# An antibody Fv against a YbgC/FadM family thioesterase

The target, an acyl-CoA thioesterase from Rhodospirillaceae: MYHSNYLNFAERARTEMVRTLGIRQSDLAAGGKGHAFAVRHMGVDFLKPARLDDLLEVETAVVEVGGASMELAQIISRLDDGAVLVRLQVRLAYISLADGKPARIPPGLKAPMQAPMQAKVNETNERL

The starting Fv: VH: QVQLVQSGAEVRKPGASVTVSCKTSGYTLTFNFIVWVRQAPGQGLEWMGVIGVGSGNGYFAQKFKGRVTLTRDTSTSTVFMELSSLRSDDTAIYYCAREVVSPSISSPFDPFDFWGQGTLVTVSS VL: DIVMTQSPLSLPVTPGEAASISCRSSQSLLTSGGYNYLDWYLQKPGQSPQLLIYLASRRHTGVPHRFSGSGSGTEFTLKISRVEAEDVGVYYCMQSLISRTFGQGTKVEIK

The predicted pose of the binder on its target:
């Protein structure tokens, strides 16, 4: 498995988590307000190798929500045996697209993120 | 402080089903898994499967696929293992155990660090 | 499945002596990240199993320092530097690289 594939799976899972909150990235950018969540830092721990044709699951959980940032934890698991293959620690910044500077996460957006939640996305390790 | 408390002993006839519960307390974790392991009389330990408490997905050893169902009830912090189509060689002590994945990539990973007390299931005609 | 083989299966010991238990896997348990996915458990008479060692050599919290794990790849050893009466029971190795598989167990008892 190319390591970049895990990053793509993790990114897709983060997008799905935001969508589950009823928020689309395009909607954050629309209407001239121009905001987005951007990765500021990512730590990755590669625990076990995936096998060819393994079905994979990405779970994403909110660890902390700050004024202009949030921290996520993610695990990528093999569905056959529940083995955790990769874990990630991701820090996102909420930014204004007009100037690229940090912006305060609106209370209406922040409150749903602080509730206990997990999101998952299934993936397949088809490429060597 | 961390506890896994299992339901009481069960007696069943061949062909029946049994459900063993495992109630957890004393912790709340981001990524939490409950594994099931059994031990027939005078025999060693045998892994049966695992359930992700957050996801609700169950994963099974091939030997038990099709006969084991793993579920959870997050409101009571309880997981359930159901074994169907029981045979006399399913007589065993059934254990649940905790498997934890820290959200911090710098923290250690401790597999099966706490175990339930075990539940004797006897299958006899 | 990865097959785990323990030796010896029975180990009578005199208190105060050292004991050594071997565990061999049919496949390497060492990953490119440097982890060996081999754990050791003790089941004392009439009790549930308890974790002793994880990732081949790391002691679980509260485990006495007389227990040590070593090895890599396919060969692993659990050592007890000075056996105490409370150390009697059955010791199991387990791999968690692909699925989970226990060894047959090694029964340690006072002779």
């Amino acid at each position: 498995m190319y390591h970049s594939n895990y990053l793509n799976f993790a990114e897709r899972a983060r997008t799905e988590m935001v969508r589950t909150l009823g928020i689309r990235q395009s909607d954050l950018a629309a209407g001239g307000k121009g905001h987005a969540f951007a990765v500021r830092h990512m730590g990755v721990d590669f625990l076990k190798p995936a096998r060819l044709d393994d079905l994979l699951e990405v779970e994403t959980a909110v660890v902390e929500v700050g004024g202009a940032s949030m921290e996520l934890a993610q695990i990528i698991s093999r569905l056959d045996d529940g083995a955790v293959l990769v874990r990630l620690q991701v820090r996102l910044a909420y930014i204004s697209l007009a100037d690229g500077k940090p912006a305060r996460i609106p209370p209406g957006l922040k409150a749903p993120m602080q509730a206990p939640m997990q999101a998952k996305v299934n993936e397949t390790n088809e490429r060597l | 402080q961390v506890q896994l408390v299992q339901s009481g002993a069960e007696v069943r006839k061949p062909g029946a089903s049994v459900t063993v519960s495992c109630k957890t307390s004393g912790y709340t974790l981001t990524f939490n898994f409950i594994v099931w392991v059994r031990q027939a009389p005078g025999q060693g330990l045998e892994w049966m499967g695992v359930i992700g408490v957050g996801s609700g997905n169950g994963y099974f050893a091939q030997k038990f696929k099709g006969r084991v169902t793993l579920t959870r009830d997050t409101s009571t912090s309880t997981v359930f293992m159901e074994l169907s189509s029981l045979r006399s060689d399913d007589t065993a002590i059934y254990y649940c155990a905790r498997e934890v994945v820290s959200p911090s990539i710098s923290s250690p990973f401790d597999p099966f660090d706490f175990w339930g007390q075990g539940t004797l299931v006897t299958v006899s005609s | 499945d990865i097959v785990m083989t323990q030796s010896p299966l029975s180990l009578p010991v005199t208190p105060g002596e050292a004991a050594s238990i071997s565990c061999r896997s049919s496949q390497s348990l060492l990953t490119s990240g440097g982890y060996n996915y081999l754990d050791w458990y003790l089941q004392k008479p009439g009790q549930s199993p308890q974790l002793l060692i994880y990732l081949a050599s790391r002691r679980h919290t509260g485990v006495p320092h007389r227990f040590s794990g070593s090895g890599s790849g396919t060969e692993f050893t659990l050592k007890i530097s000075r056996v105490e009466a409370e150390d009697v029971g059955v010791y199991y190795c387990m791999q968690s690289l692909i699925s989970r598989t226990f060894g047959q167990g090694t029964k340690v008892e006072i002779k």

The site spanned several target strands and their adjoining loops. The heavy chain (HC) covered a hydrophobic patch around A61, I75 and V84 and met the strand segments G43–D45 and R87–Q89. The light chain (LC) lay against the loops carrying L47, K48, R51 and D81. Binder residues always carry HC or LC here, unprefixed residues are the target's, and numbering is sequential along each chain.

All structures and binding outcomes were predictions, with no experiment behind them.

## CDR-H3 and the flanking loops

With HC S107D + LC Y37F in place, the target was predicted to be engaged about as well as by the starting design, which was retained. HC D107 kept the backbone hydrogen bond to R87. LC F37 lost the hydroxyl's bond to the L47 backbone but still packed against L47 and K48, while LC T31 picked up a bond to that backbone, perhaps compensating.

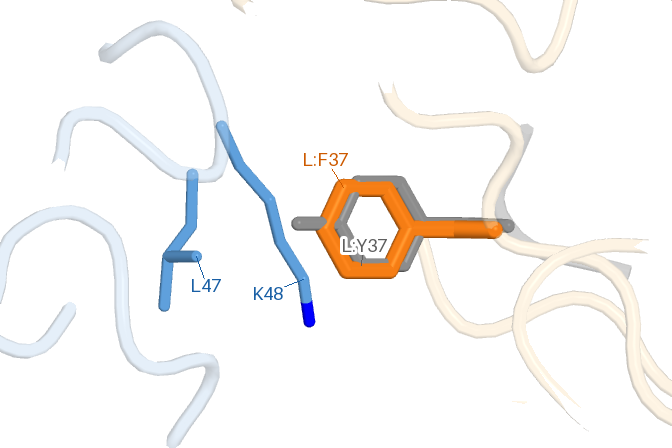
LC Y37F beside L47 and K48, with the old side chain gray, the new one orange and target residues blue. Dashes in these pictures mark polar contacts in a single prediction; a bond that most other predictions lack is treated as absent in the text.

HC V101T + LC I98T was computed to be strongly unfavorable for binding. HC V101 had rested on V84 and LC I98 on R51, and the variant could not be placed reliably. Threonine keeps the branched shape but adds a hydroxyl, which may have suited one or both contacts poorly.

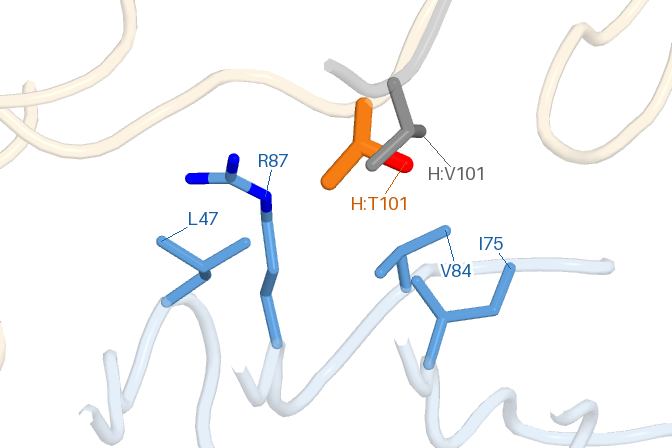
HC V101T among L47, I75, V84 and R87.

Applied to the starting design, HC F31Y + HC V50R + HC S107R was predicted to be highly detrimental. No dependable pose emerged. HC F31 had nestled against A61, A73 and I75, HC V50 had grazed D81 and G82, and HC S107 had a backbone bond to R87. A buried hydroxyl, crowding or repulsion from R87 could each have contributed.

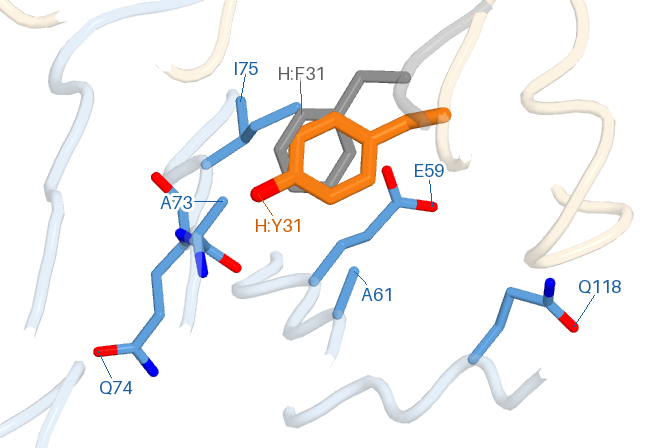
HC F31Y against E59, A61, A73, Q74 and I75.

Checked in silico, HC I105Q + LC Y37G looked like a major downgrade. HC I105 had lain across G43–D45, R87 and L88, and the LC Y37 ring had covered L47 and K48. Making one polar and removing the other probably cost too much packing, and the binding mode became uncertain.

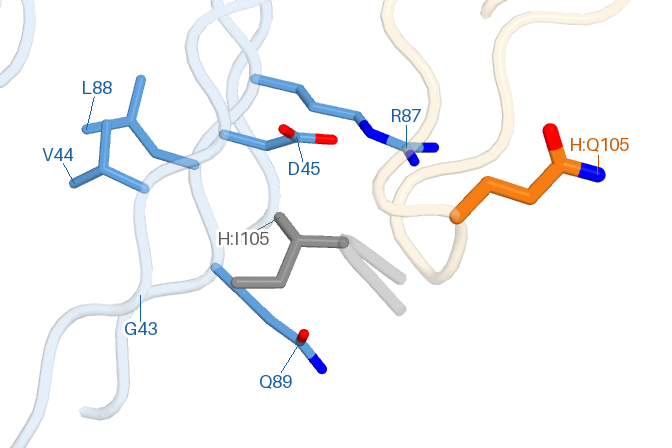
HC I105Q laid onto the earlier design's pose, near G43–D45 and R87–Q89.

With HC S104F + LC I98Y in place, modelled engagement improved, making this the best design so far. LC Y98 kept the R51 contact and added R78, plausibly because aromatic rings sit well against arginines. HC F104 only brushed R87 and Q89, whereas the serine had made a backbone bond to R87. Neither mutation was tested alone.

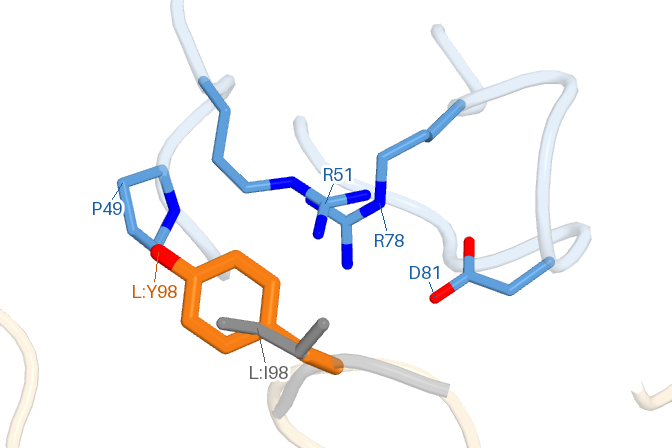
LC I98Y with P49, R51, R78 and D81.

HC S107D + LC G33E was favorable for predicted binding, and both mutations were carried forward. LC E33 reached F46, where glycine had made no lasting contact. HC position 107 had no stable contact before or after in this comparison, so the added packing offered a possible, unproven explanation.

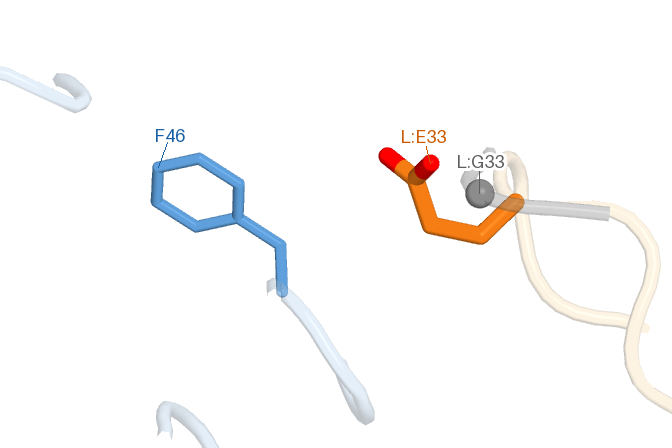
LC G33E next to F46.

## The aromatic contacts

Applied to this updated binder, HC F31L + LC Y98H was predicted to be severely detrimental. The leucine kept most of the phenylalanine's neighbors but lost Q74, and the histidine hydrogen-bonded to R51 but lost R78. New packing elsewhere, on Q89, V63 and P49, apparently could not make up for the smaller side chains.

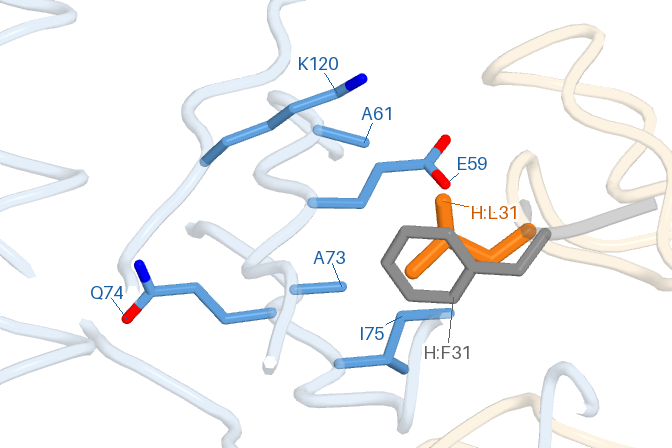
HC F31L against E59, A61, A73, Q74 and I75.

In silico, HC Y59F + LC T31R looked like a large step down, with no convincing pose. Phenylalanine lacked the hydroxyl for HC Y59's bond to E57. LC T31 had only skimmed L47 and P49, and arginine there may have brought unwelcome bulk and charge near K48.

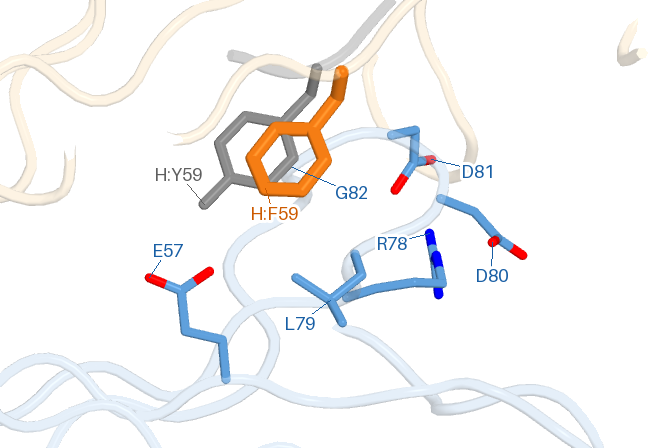
HC Y59F beside E57 and R78–G82.

With HC F33H + HC F104L in place, the target was modelled as engaged about as well as by the best design so far, so neither was kept. HC H33 loosened the contact with I75. HC F104, by then lying on G43–D45 and R87, gave way to a leucine with only glancing contacts. HC V101 on I75, HC I105 on V44 and a bond from HC K65 to the D80 backbone may have filled in.

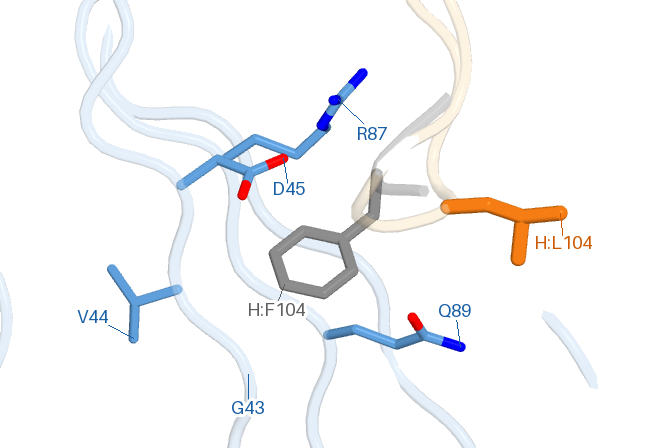
HC F104L near G43–D45, R87 and Q89.

HC F104W + LC Y98H was unfavorable for computed binding. Tryptophan kept the backbone bond to R87 but lost the packing along G43–D45, and histidine again fell short of R78. Both variants containing LC H98 thus fared worse, though each had another mutation that could share the blame.

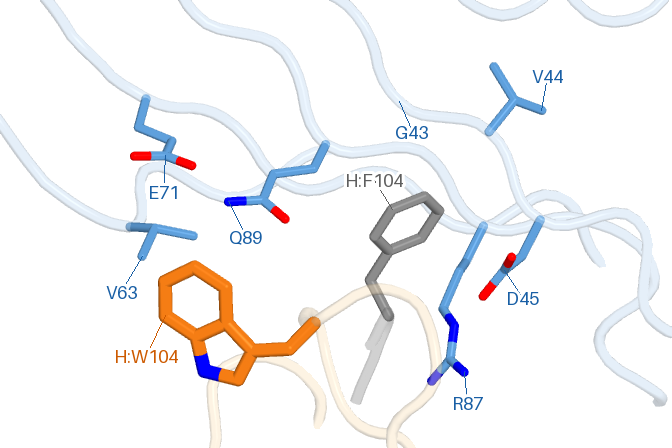
HC F104W with G43–D45, V63, R87 and Q89.

Applied to the same binder, HC F31S + HC Y59T was predicted to be very damaging. It removed the ring on the A61/I75 patch and the ring on L79, D81 and G82. Small polar side chains presumably could not cover those surfaces, and no reliable complex was found.

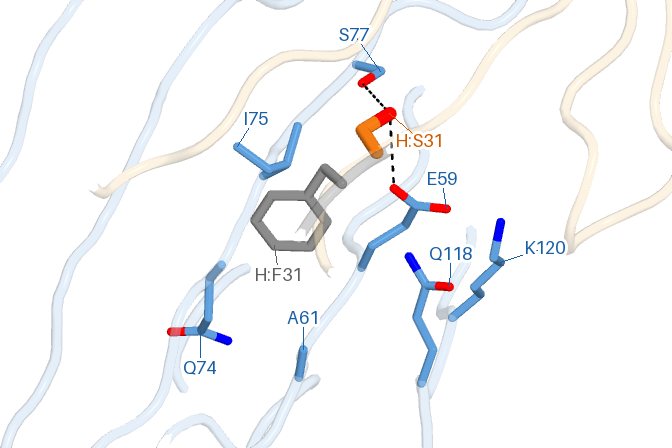
HC F31S facing E59, A61, Q74 and I75.

## Around E59, D45 and the L47 loop

Checked computationally, HC G54N + HC S106D + LC Y37F looked like an upgrade and became the best design so far. HC N54 hydrogen-bonded to E59, which glycine had scarcely reached. HC D106 traded a faint R87 contact for a backbone bond to D45, despite the nearby like charges. LC F37 again kept its packing without the bond to L47. HC V101 also gained I75, and HC I105 gained V44 and a backbone bond to Q89, so the benefit may have been shared.

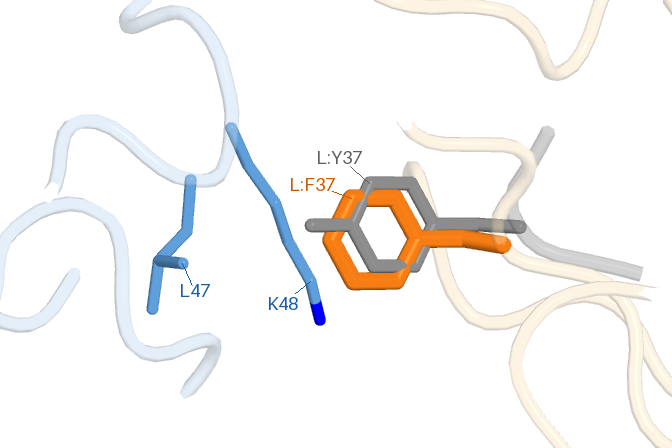
LC Y37F against L47 and K48.

With HC V101L + LC E33G in place, predicted engagement was weaker. Leucine touched the same I75 and V84 as valine, while glycine nearly let go of F46. The HC D106 bond to D45 also vanished, and new LC hydrogen bonds to L47 and D45 seemingly did not offset these losses.

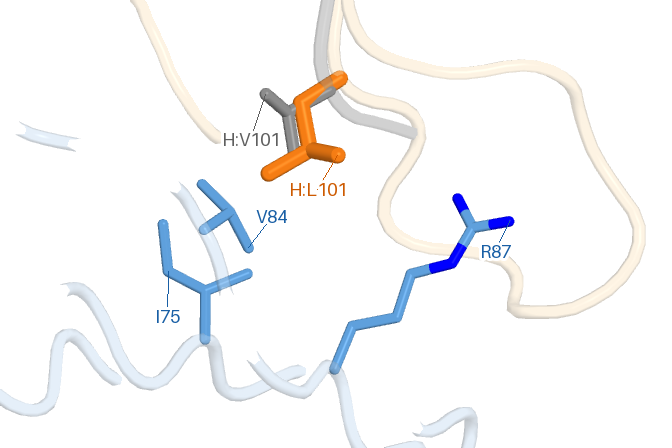
HC V101L among I75, V84 and R87.

HC D106H + HC F109E + LC T31L was unfavorable for modelled binding. Histidine kept the D45 backbone bond without the like charge, and LC L31 turned a light touch into packing along L47–P49. However, HC E109 gave up the phenylalanine's hold on L47 and V84, and LC E33 left F46, losses that probably outweighed the gains.

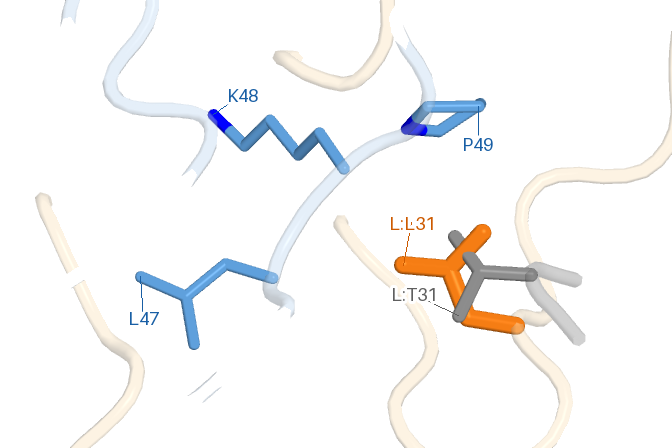
LC T31L alongside L47, K48 and P49.

## CDR-H2 and the CDR3 loops

Applied to the best design so far, HC Y59E + HC P108M + LC L97T was predicted to be sharply detrimental, leaving no trustworthy pose. Glutamate replaced a ring near the acidic E57 and D81, inviting repulsion. HC P108 had hardly touched R87 but may have shaped its loop, and LC L97 had leaned on K48 with a backbone bond to R78.

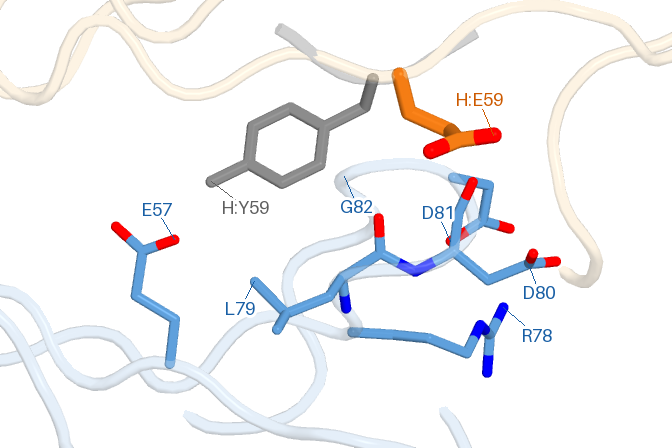
HC Y59E laid onto the earlier design's pose, near E57 and R78–G82.

In silico, HC T30V + HC V53L looked like a downgrade. HC V30 settled onto A61, which threonine had only grazed, and HC position 53 made no persistent contact either way. The neighboring HC N54 lost its bond to E59, suggesting an indirect effect on the loop.

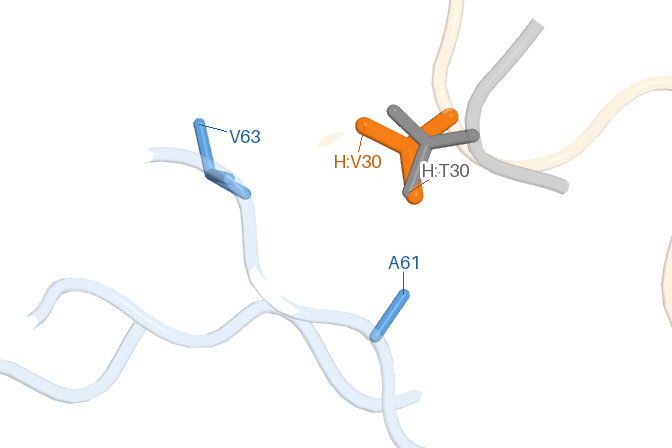
HC T30V near A61 and V63.

With HC N54F + HC I105S + LC Y98R in place, the target was predicted to be engaged far less well, and the pose shifted. HC F54 exchanged the E59 bond for contact with Q118. HC S105 made a backbone bond to R87 but lost the isoleucine's broad packing, while HC F104 and HC D106 lost their backbone bonds. LC R98 left R78 and put positive charge beside R51. Fresh contacts with V84, K120 and A73 apparently fell short of compensating.

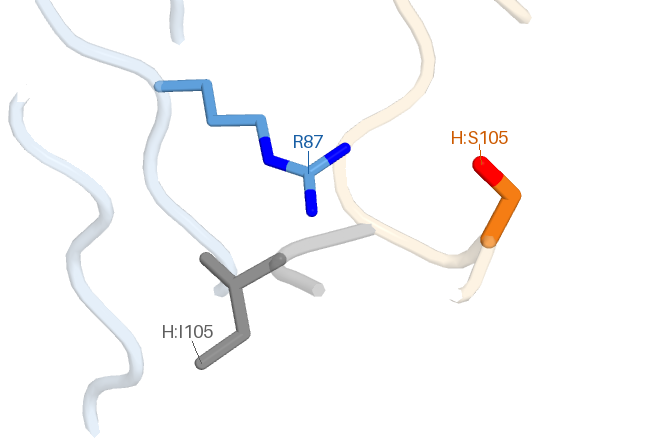
HC I105S near R87, with the old binder laid onto the new pose.

## The whole interface

The best design overall carried HC G54N + HC S104F + HC S106D + HC S107D + LC G33E + LC Y37F + LC I98Y. Its interface was modelled with confidence, and its predicted binding was far better than at the start.

Its sequence: VH: QVQLVQSGAEVRKPGASVTVSCKTSGYTLTFNFIVWVRQAPGQGLEWMGVIGVNSGNGYFAQKFKGRVTLTRDTSTSTVFMELSSLRSDDTAIYYCAREVVSPFIDDPFDPFDFWGQGTLVTVSS VL: DIVMTQSPLSLPVTPGEAASISCRSSQSLLTSEGYNFLDWYLQKPGQSPQLLIYLASRRHTGVPHRFSGSGSGTEFTLKISRVEAEDVGVYYCMQSLYSRTFGQGTKVEIK

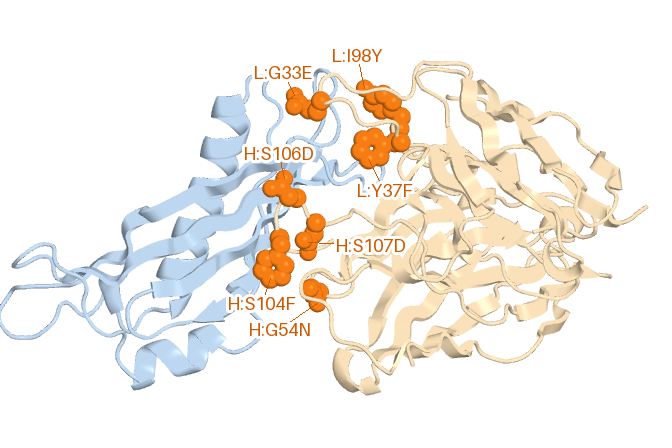
The final complex, with the target pale blue, the binder pale orange and side chains that differ from the start as orange spheres.

Because mutations always came in groups, the preferences at single positions remained inferences. The predictions favored a nonpolar center: HC F31 on the A61/A73/I75 patch, HC V101 on I75 and V84, HC I105 along G43–D45, and HC F109 on L47 and V84. Around it they favored tyrosine at HC 59 for E57 and the D81 loop, tyrosine at LC 98 across R51 and R78, a hydrogen-bond donor at HC 54 for E59, and a side chain at LC 33 that reached F46. Backbone bonds tied CDR-H3 to D45, R87 and Q89, and CDR-L3 to K48, R78 and D81.

There was some latitude, with tyrosine or phenylalanine tolerated at LC 37 and phenylalanine or leucine at HC 104. The predictions argued against shrinking the central side chains or making them polar, and against placing an acid at HC 59 or an arginine at LC 98, although HC D106 showed that a nearby like charge could be accommodated.